# A nanobody on the helices of a YlbF family regulator

The starting design was a nanobody set against a helical face of its target, a YlbF family regulator from Marvinbryantia. None of these binders was made or assayed, so every structure and outcome is a prediction.

Target: MQDTIDIYTKALIRVIQDSREYRAFCRAKNKVSGMPELKKQIDDYRTQVYRLQYEGDTETLYDRVQEFNTEHAQFRRDPLVNEYLNSELAVCRMLQKVAAGLADALDLDLDEVAQEIRS

Starting nanobody: QVQLVESGGGLVQAGGSLRLSCAASGSVSDINRVGWYRQAPGKERELVAAIDLSSGTTYYADSVKGRFTISRDNAKNTVYLQMNSLKPEDTAVYYCAAITFLDNEVYWGQGTQVTVSS

Predicted starting complex, target first:
């Protein structure tokens, strides 16, 4: 029975849901929810960023990121796109800190383990 | 939201060594890759070394292989470029650059001058 971990997980989720960061993202998400074309453009943008960073050579990555950001600067300046993407980023950074805090507290060396599994 | 500060540049004789430092502040946990660029007068900026902070994988330009080593400290806030067997053609302004994963941005330092005299 794993009820204890589930109980603390639900408590953590509630704290995250009450956070300033999550509430800001929910407001942005609600604004975008009535605009399916804009939501599609945001989703397409995020997909391109993910592939840009995931794929390709390190040698060209810095130039490709700069070029991509220059090409999408006007898209990012749209106030609602900016609000949505920035509030989403704030939530992701919060989750990243939680995950890093857990790994550190449990003395897990995930970077070293991942390298050794792959090698 | 990331600020990079280079240090360690200077004047050195050919055959000498320098160690450059790139100290990061701000949203440092999102930094995925750090690279060192250099730019000599009248030339294009070129990537000389880079490190993927998640995998530890490194890149070196052919012109510096075996002479330069990129590394990071345990705090993960500072990346180093150890430059050995320096040549006059290594003379340039060296820039640290970082790419963040989540917000997909490139951040640059202000540069540090490296001058190698014969």
């Amino acid at each position: 029975m794993q009820d204890t971990i589930d109980i603390y997980t639900k408590a953590l989720i509630r704290v995250i849901q009450d956070s300033r960061e999550y509430r800001a993202f929910c407001r942005a998400k609600n604004k975008v929810s009535g605009m399916p074309e804009l939501k599609k453009q945001i989703d397409d943008y995020r997909t391109q960023v993910y592939r840009l960073q995931y794929e390709g050579d390190t040698e060209t990555l810095y130039d490709r990121v700069q070029e991509f950001n220059t090409e999408h600067a006007q898209f990012r300046r749209d106030p609602l796109v900016n609000e949505y993407l920035n509030s989403e980023l704030a939530v992701c950074r919060m989750l990243q800190k939680v995950a890093a805090g857990l790994a550190d507290a449990l003395d897990l060396d995930l970077d070293e383990v991942a390298q050794e599994i792959r090698s | 939201q990331v600020q990079l500060v280079e240090s360690g540049g200077g004047l050195v004789q050919a055959g000498g060594s320098l160690r450059l430092s790139c100290a990061a502040s701000g949203s440092v946990s999102d930094i995925n890759r750090v690279g060192w660029y250099r730019q000599a007068p009248g030339k294009e900026r070129e990537l000389v070394a880079a490190i993927d902070l998640s995998s530890g994988t490194t890149y070196y330009a052919d012109s510096v292989k075996g002479r330069f080593t990129i590394s990071r400290d345990n705090a993960k806030n500072t990346v180093y470029l150890q430059m050995n067997s320096l040549k006059p053609e290594d003379t340039a302004v060296y820039y640290c650059a970082a790419i963040t994963f989540l917000d997909n941005e490139v951040y640059w330092g202000q540069g540090t001058q490296v001058t190698v005299s014969s």

Numbering runs sequentially along each chain, not by an antibody scheme. The binder's CDR3 loop stretched from target Tyr62 and Val65, past Gln53, to Leu89. CDR1 met target Arg93 and Gln96, while CDR2 and the framework covered target Thr58, Glu59 and Tyr62. Throughout, edited residues are the binder's, and their contact partners are the target's.

## Around target Leu89 and Gln53

We begin with Ser29Phe + Asp52Phe + Leu102Tyr. Ser29 had hydrogen-bonded to Gln96, Asp52 had no steady partner, and Leu102 lay against Leu89 and Cys92. Predicted binding was stronger, and this mutant became the working design. Phe29 rested on Arg93 and Gln96, Phe52 found Tyr54, and Tyr102 kept leucine's partners. Added burial may have outweighed a lost salt bridge between binder Asp103 and target Arg93.

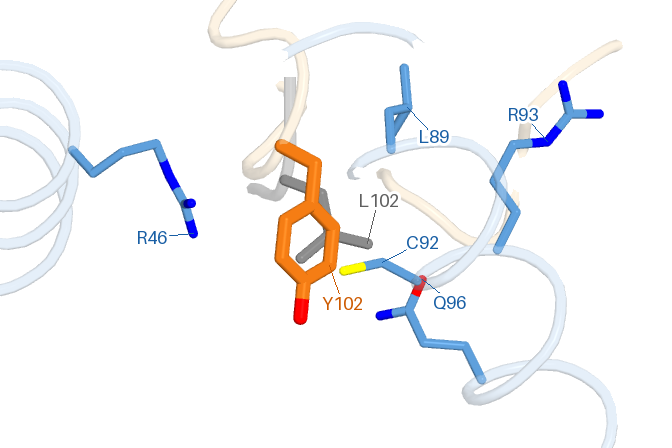
Leu102Tyr is shown near Leu89 and Cys92, with the old side chain gray, the new orange and target residues blue. The close-ups each come from a single predicted structure, whose polar contacts are dashed; the description keeps to bonds found in a majority of the models.

Asp30Gly + Phe101Leu changed an aspartate that grazed Leu89 and a ring lying against Tyr50, Gln53 and Tyr54. Predicted affinity fell sharply. Gly30 had no steady contact, and Leu101 made only a backbone hydrogen bond to Gln53, suggesting that the aromatic packing mattered.

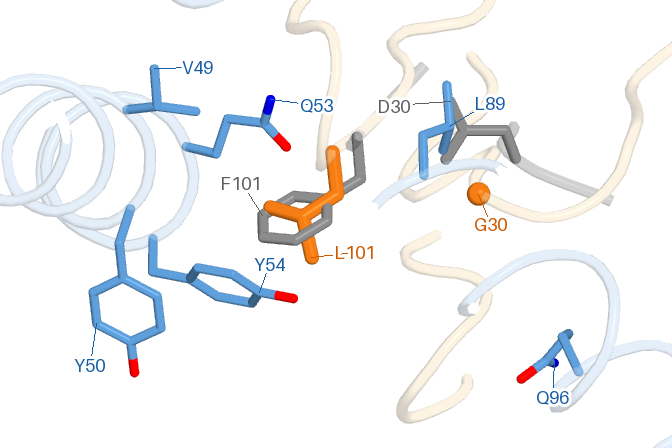
Phe101Leu and Asp30Gly appear with target Tyr50, Tyr54 and Leu89.

In Ser55Gly + Ile99Leu + Asp103Leu, the serine had been free, Ile99 touched Gln53, Leu61, Tyr62 and Val65, and Asp103 had a backbone hydrogen bond to Arg76. The mutant ranked higher and became the working design. Gly55 brushed Gln115 and Arg118, Leu99 kept the same neighbors, and Leu103 settled against Leu89. That nonpolar patch plausibly preferred leucine to a charge, though the edits shared the credit.

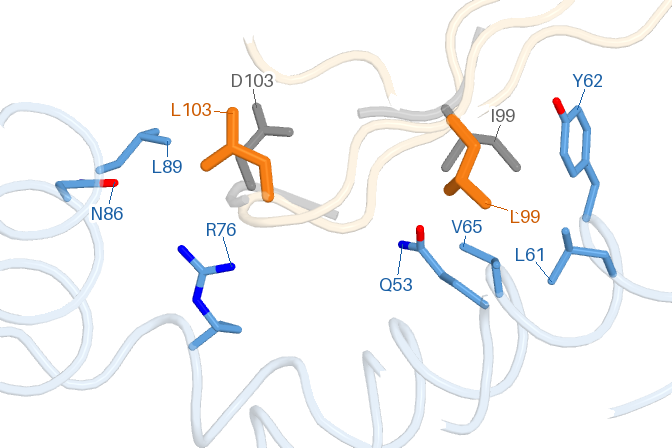
Ile99Leu and Asp103Leu appear with target Tyr62, Val65, Arg76 and Leu89.

## CDR2 and CDR3

Next came Ser54Arg + Tyr59Leu + Leu103Ile. Ser54 had skimmed Asp111 and Arg118, Tyr59 covered Thr58 and hydrogen-bonded to Glu59, and Leu103 touched Leu89. Predicted binding was much weaker. Arg54 grazed Tyr54 and Ile103 retained Leu89, but Leu59 let go of Glu59, perhaps for want of tyrosine's reach and hydroxyl.

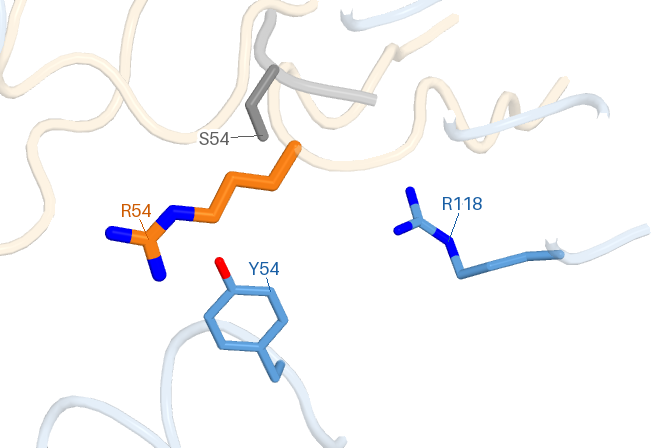
Ser54Arg is drawn with target Tyr54 and Arg118.

Asn104Phe + Glu105Ile + Val106Leu made the end of CDR3 more hydrophobic. Asn104 had touched Val49 and hydrogen-bonded to Gln53 and Asn69, Glu105 brushed Asn69, and Val106 met Tyr62 and Val65. This mutant ranked far lower and could not be placed reliably. Replacing a small polar anchor with a ring was one possible cause.

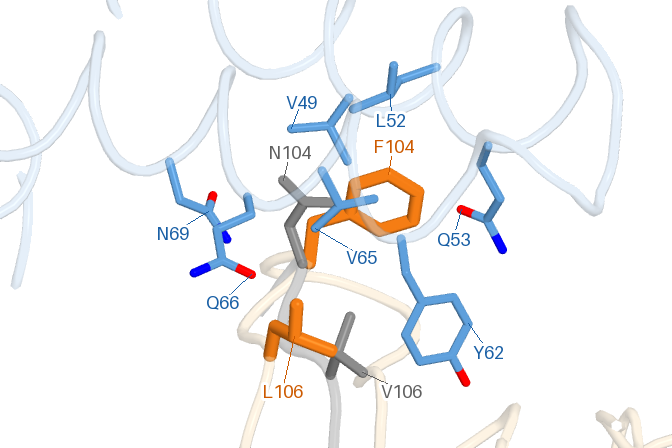
Asn104Phe and Val106Leu appear with target Gln53, Val65 and Asn69.

Before Thr57Asn + Tyr59Thr + Tyr102Ile, Thr57 had no steady partner, Tyr59 held Thr58 and Glu59, and Tyr102 lay on Leu89 and Cys92. Predicted affinity fell. Asn57 stayed free and Ile102 kept its neighbors, while Thr59 lost Glu59, again hinting that tyrosine's reach was useful.

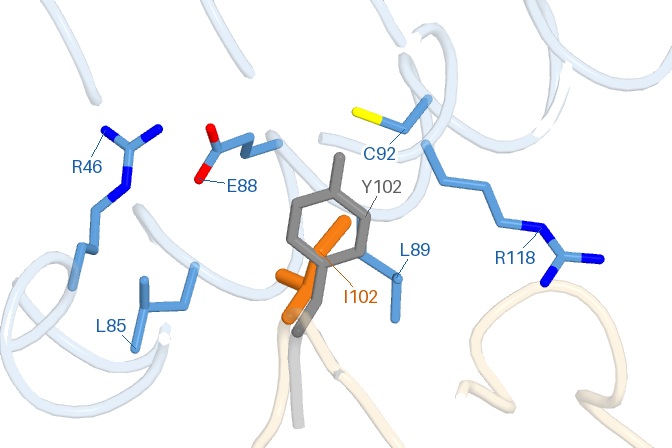
Tyr102Ile is shown beside target Glu88, Leu89 and Cys92.

## Across target Tyr54, Tyr62 and Arg93

Phe29Ser + Leu99Ile restored two original residues. Phe29 had covered Leu89 and Arg93, and Leu99 sat among Gln53, Leu61, Tyr62 and Val65. The mutant was expected to be a much weaker binder. Ser29 only skimmed the target, and Ile99 lost Gln53 and Val65. A renewed salt bridge from binder Asp30 to target Arg93 apparently could not replace that packing.

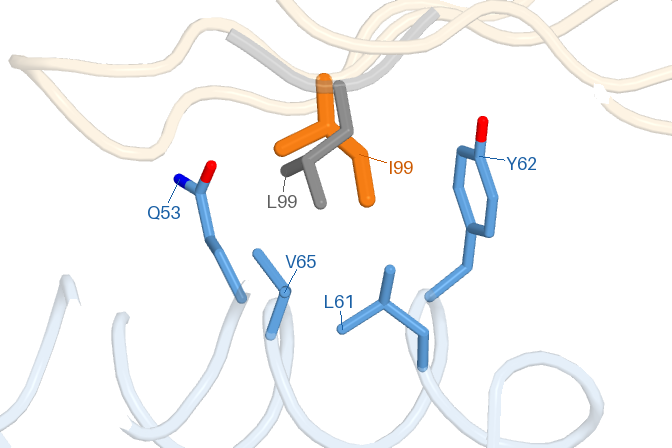
Leu99Ile appears among target Gln53, Leu61, Tyr62 and Val65.

Ala97Gly + Thr100Ser + Phe101Ile trimmed Ala97 on Tyr62, Thr100 with its backbone bond to Gln53, and Phe101 on Tyr50 and Tyr54. Predicted affinity dropped steeply. Gly97 kept only a backbone bond, Ser100 hardly reached Gln53, and Ile101 lost Tyr50. The smaller side chains probably fitted too loosely.

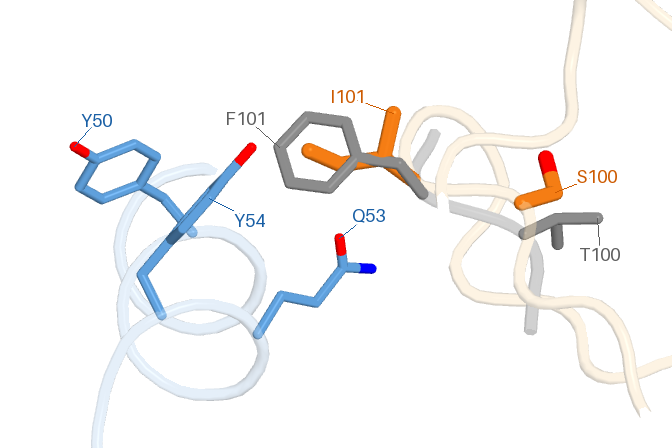
Phe101Ile and Thr100Ser are drawn with target Tyr50, Gln53 and Tyr54.

Phe29Ser + Phe101Tyr + Tyr102Leu changed the rings resting on Leu89 and Arg93, on Tyr50 and Tyr54, and on Leu89 and Cys92, respectively. It ranked far lower, with no trustworthy pose to inspect. Losing Phe29 was again a suspect, so tyrosine at 101 could not be judged separately.

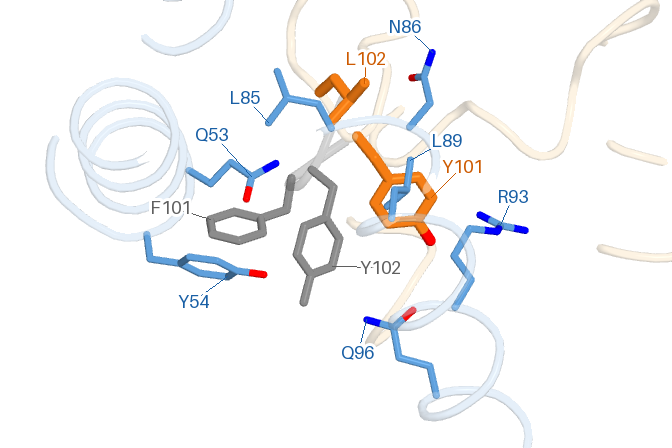
Tyr102Leu and Phe101Tyr appear with target Tyr54, Leu85 and Leu89.

In Gly35Arg + Phe52Arg + Tyr102Phe, the glycine had grazed Tyr62, Phe52 touched Tyr54, and Tyr102 met Leu89 and Cys92. Predicted binding was far weaker, and the binder's placement was uncertain. Arginine may have been too large for glycine's space, but no contacts were available to confirm it.

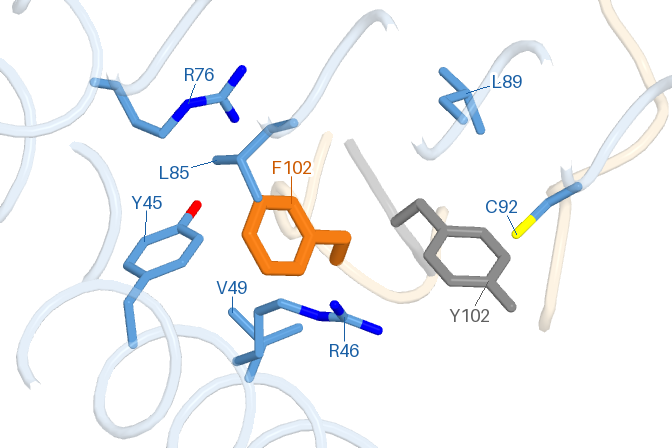
Tyr102Phe, laid onto the working design's pose, appears with target Arg46, Leu89 and Cys92.

## CDR1 and its neighbors

Arg33Leu + Tyr59Arg + Leu103Pro replaced Arg33, hydrogen-bonded to Thr58, Tyr59, bonded to Glu59, and Leu103, resting on Leu89. Predicted affinity fell a long way. Leu33 reached Tyr62, Arg59 kept only Thr58, and Pro103 scarcely met Leu89. Binder Phe29 also left target Leu89 and Arg93, so uncovering that patch probably contributed.

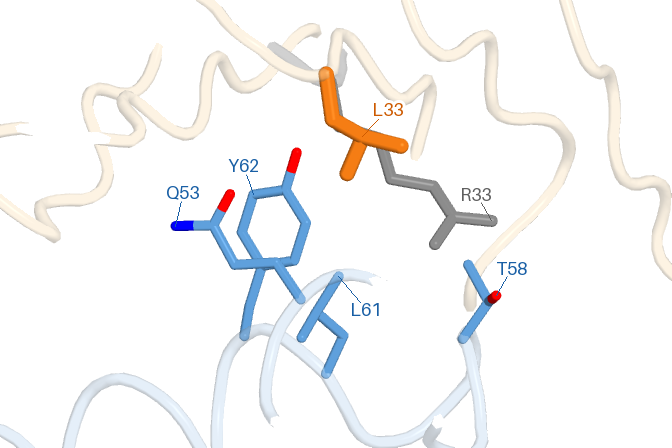
Arg33Leu is shown with target Thr58, Leu61 and Tyr62.

Gly35Trp + Ser54His + Ala97Lys added bulk where Gly35 brushed Tyr62, Ser54 skimmed Asp111 and Arg118, and Ala97 lay against Tyr62. The mutant ranked much lower. Trp35 reached Leu61, His54 grazed Tyr54, and Lys97 hydrogen-bonded to Tyr62. However, binder Arg33 lost target Thr58 and binder Asn74 lost target Asp111, as though the bulk had shifted the nanobody.

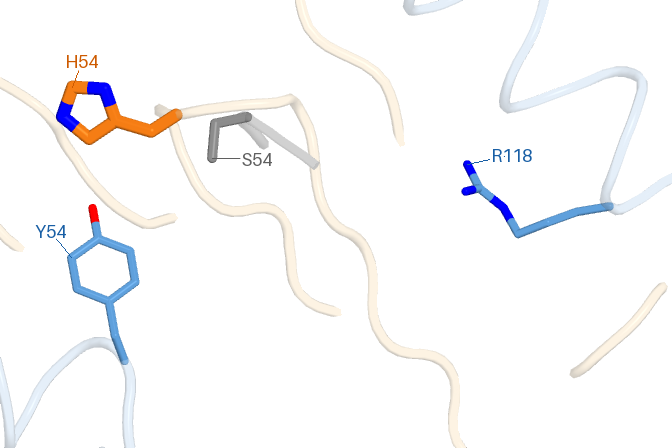
Ser54His appears with target Tyr54 and Arg118.

Before Asn32Glu + Gly56Asp + Ala98Leu, Asn32 hydrogen-bonded to Gln53 and Tyr54, while Gly56 and Ala98 lightly touched Gln115 and Tyr62, respectively. Predicted binding weakened greatly. Glu32 held only Tyr54, Asp56 had no steady partner, and Leu98 gained nothing. Unlike asparagine, glutamate's charged side chain cannot donate a hydrogen bond, which might explain losing Gln53.

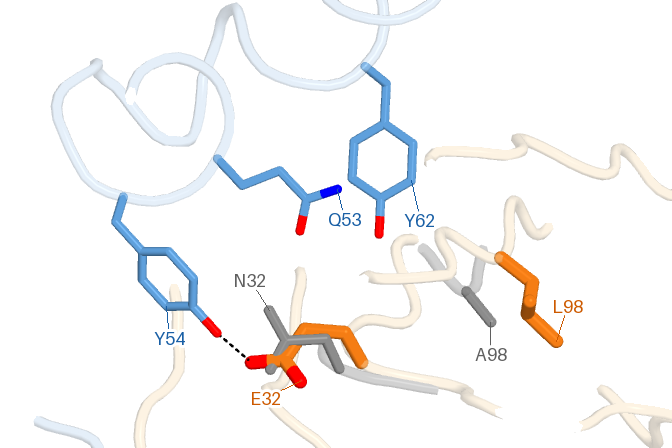
Asn32Glu and Ala98Leu are drawn with target Gln53, Tyr54 and Tyr62.

Phe29Ile + Arg33Lys + Ser54Ala altered the ring on Leu89 and Arg93, the arginine on Thr58, and the serine near Asp111 and Arg118. This was expected to reduce affinity severely. Ile29 traded Leu89 for Gln96, Lys33 moved to Leu61, and Ala54 grazed Asp111. Isoleucine perhaps could not span the surface that the ring had covered.

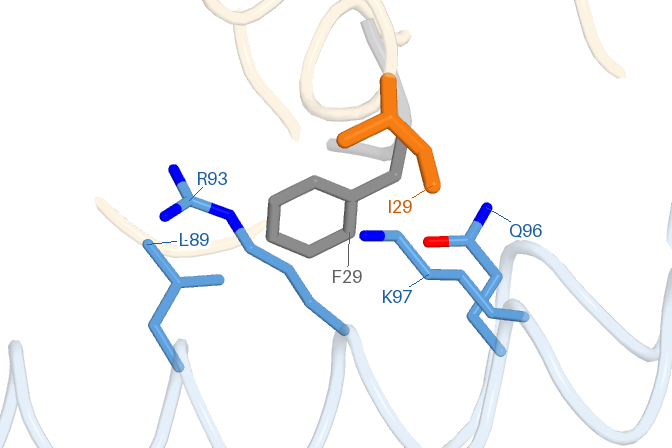
Phe29Ile appears beside target Leu89, Arg93 and Gln96.

With Phe29Glu + Gly55Gln + Ala97Tyr, the same ring changed along with Gly55, near Gln115 and Arg118, and Ala97, on Tyr62. The mutant ranked far lower. Glu29 touched Arg93 without forming a salt bridge, and Gln55 was free. Tyr97 lay on target Tyr62 while binder Leu99 lost it, suggesting crowding.

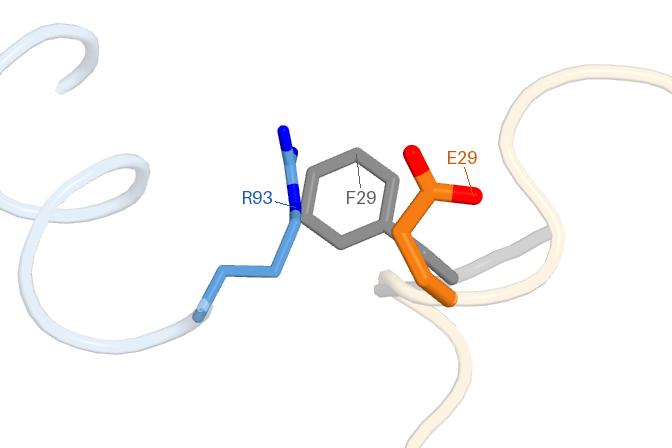
Phe29Glu is shown with target Arg93, the old binder laid onto the new pose.

Arg33Asn + Phe52Asp removed the arginine bonded to Thr58 and the ring lying on Tyr54. Predicted affinity rose, and this became the working design. Asp52, the original residue, had no steady contact. Asn33 nestled against Leu61 and Tyr62, bonding to the latter through both backbone and side chain. That compact polar fit was the likelier source of the gain, although neither edit was tried alone.

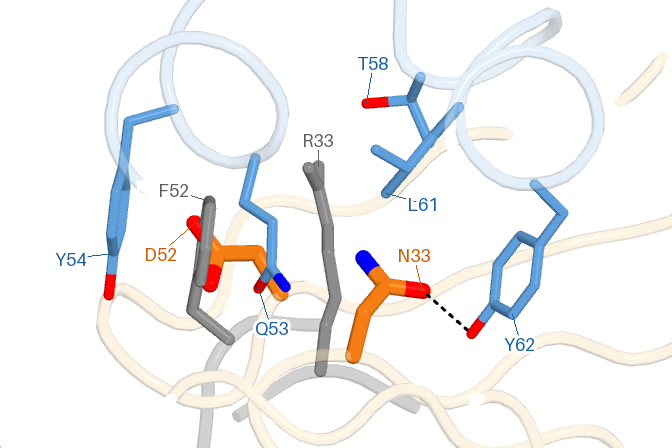
Arg33Asn and Phe52Asp appear with target Tyr54, Thr58, Leu61 and Tyr62.

## CDR3 around target Gln53 and Asn69

Ser27Gly + Asn33Val + Phe101Asn changed a serine bonded to Arg93, the asparagine on Leu61 and Tyr62, and the ring on Tyr50, Gln53 and Tyr54. Predicted binding was weaker. Gly27 lost Arg93, Val33 kept its packing but lacked the side-chain bond, and Asn101 made only a backbone bond to Gln53. Any of these losses could have contributed.

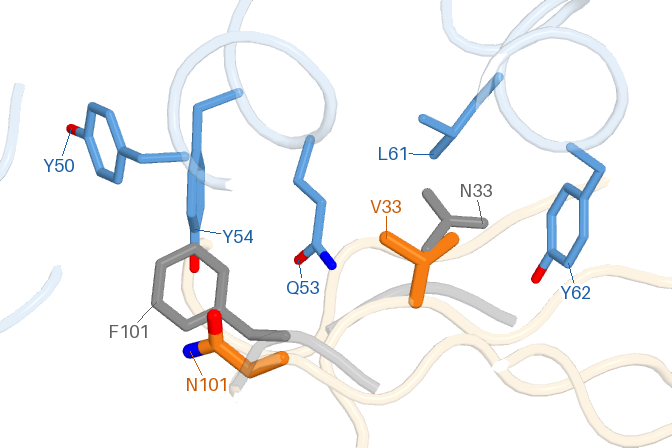
Phe101Asn and Asn33Val are drawn with target Tyr50, Tyr54 and Tyr62.

Before Phe29Ile + Leu99Phe + Thr100Phe, Phe29 spanned Leu89, Cys92, Arg93 and Gln96, Leu99 sat among Gln53, Leu61, Tyr62 and Val65, and Thr100 had a backbone bond to Gln53. Predicted affinity fell sharply, and no dependable pose emerged. Adjacent new rings may have overfilled the center of the interface.

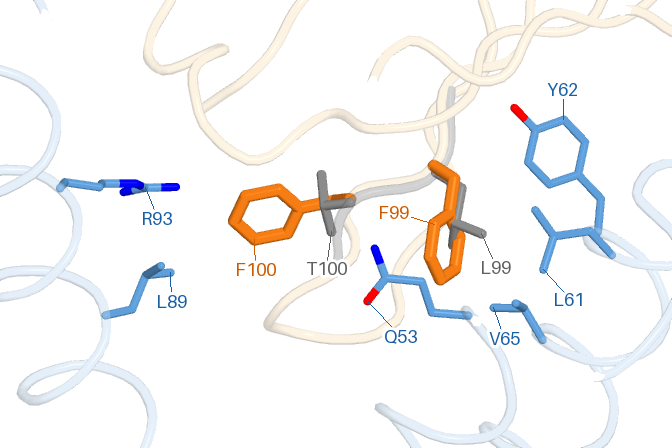
Leu99Phe and Thr100Phe appear with target Gln53, Tyr62 and Val65.

Tyr59His + Asn104Val replaced the tyrosine on Thr58 and Glu59 and the asparagine bonded to Gln53 and Asn69. The mutant ranked lower. His59 lost Glu59, while Val104 touched Val49 and Phe68 and kept the backbone bond to Asn69. Binder Asn32 also lost its bonds to target Gln53 and Tyr54. Nonpolar packing seemingly did not repay the broken polar network.

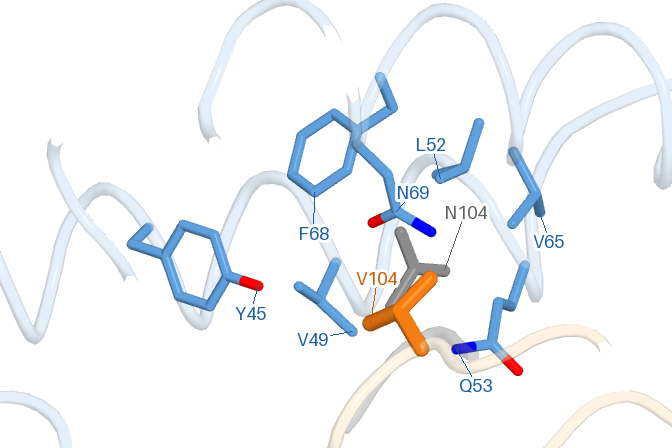
Asn104Val is shown among target Val49, Gln53, Phe68 and Asn69.

## The whole interface

The best design was the one reached with Arg33Asn + Phe52Asp. Relative to the start it carried Ser29Phe + Arg33Asn + Ser55Gly + Ile99Leu + Leu102Tyr + Asp103Leu, and it ranked far higher, with a confidently modelled interface.

Final nanobody: QVQLVESGGGLVQAGGSLRLSCAASGSVFDINNVGWYRQAPGKERELVAAIDLSGGTTYYADSVKGRFTISRDNAKNTVYLQMNSLKPEDTAVYYCAALTFYLNEVYWGQGTQVTVSS

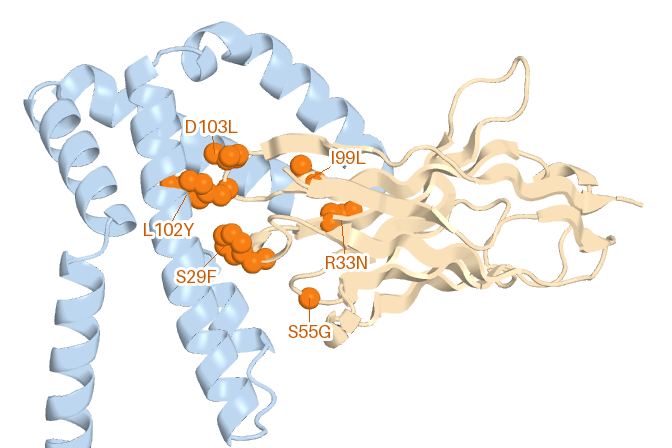
The final complex shows the target in pale blue, the binder in pale orange and the changed side chains as orange spheres.

Because edits came in groups, the preferences at single positions remain inferences. The predictions favored hydrophobic cover around target Leu89, supplied by binder Phe29, Tyr102 and Leu103, and an aromatic Phe101 against target Tyr50 and Tyr54. Around target Tyr62 they favored a close fit from binder Leu99, a short polar Asn33, and small Gly35 and Ala97. They also favored hydrogen-bonding amides at binder Asn32 and Asn104, facing target Gln53, Tyr54 and Asn69, and a binder Tyr59 able to reach target Glu59.

The changes to avoid, by these predictions, were removing the rings at binder positions 29, 59 and 101, adding bulk at 35, 97, 99 or 100, and making position 104 hydrophobic.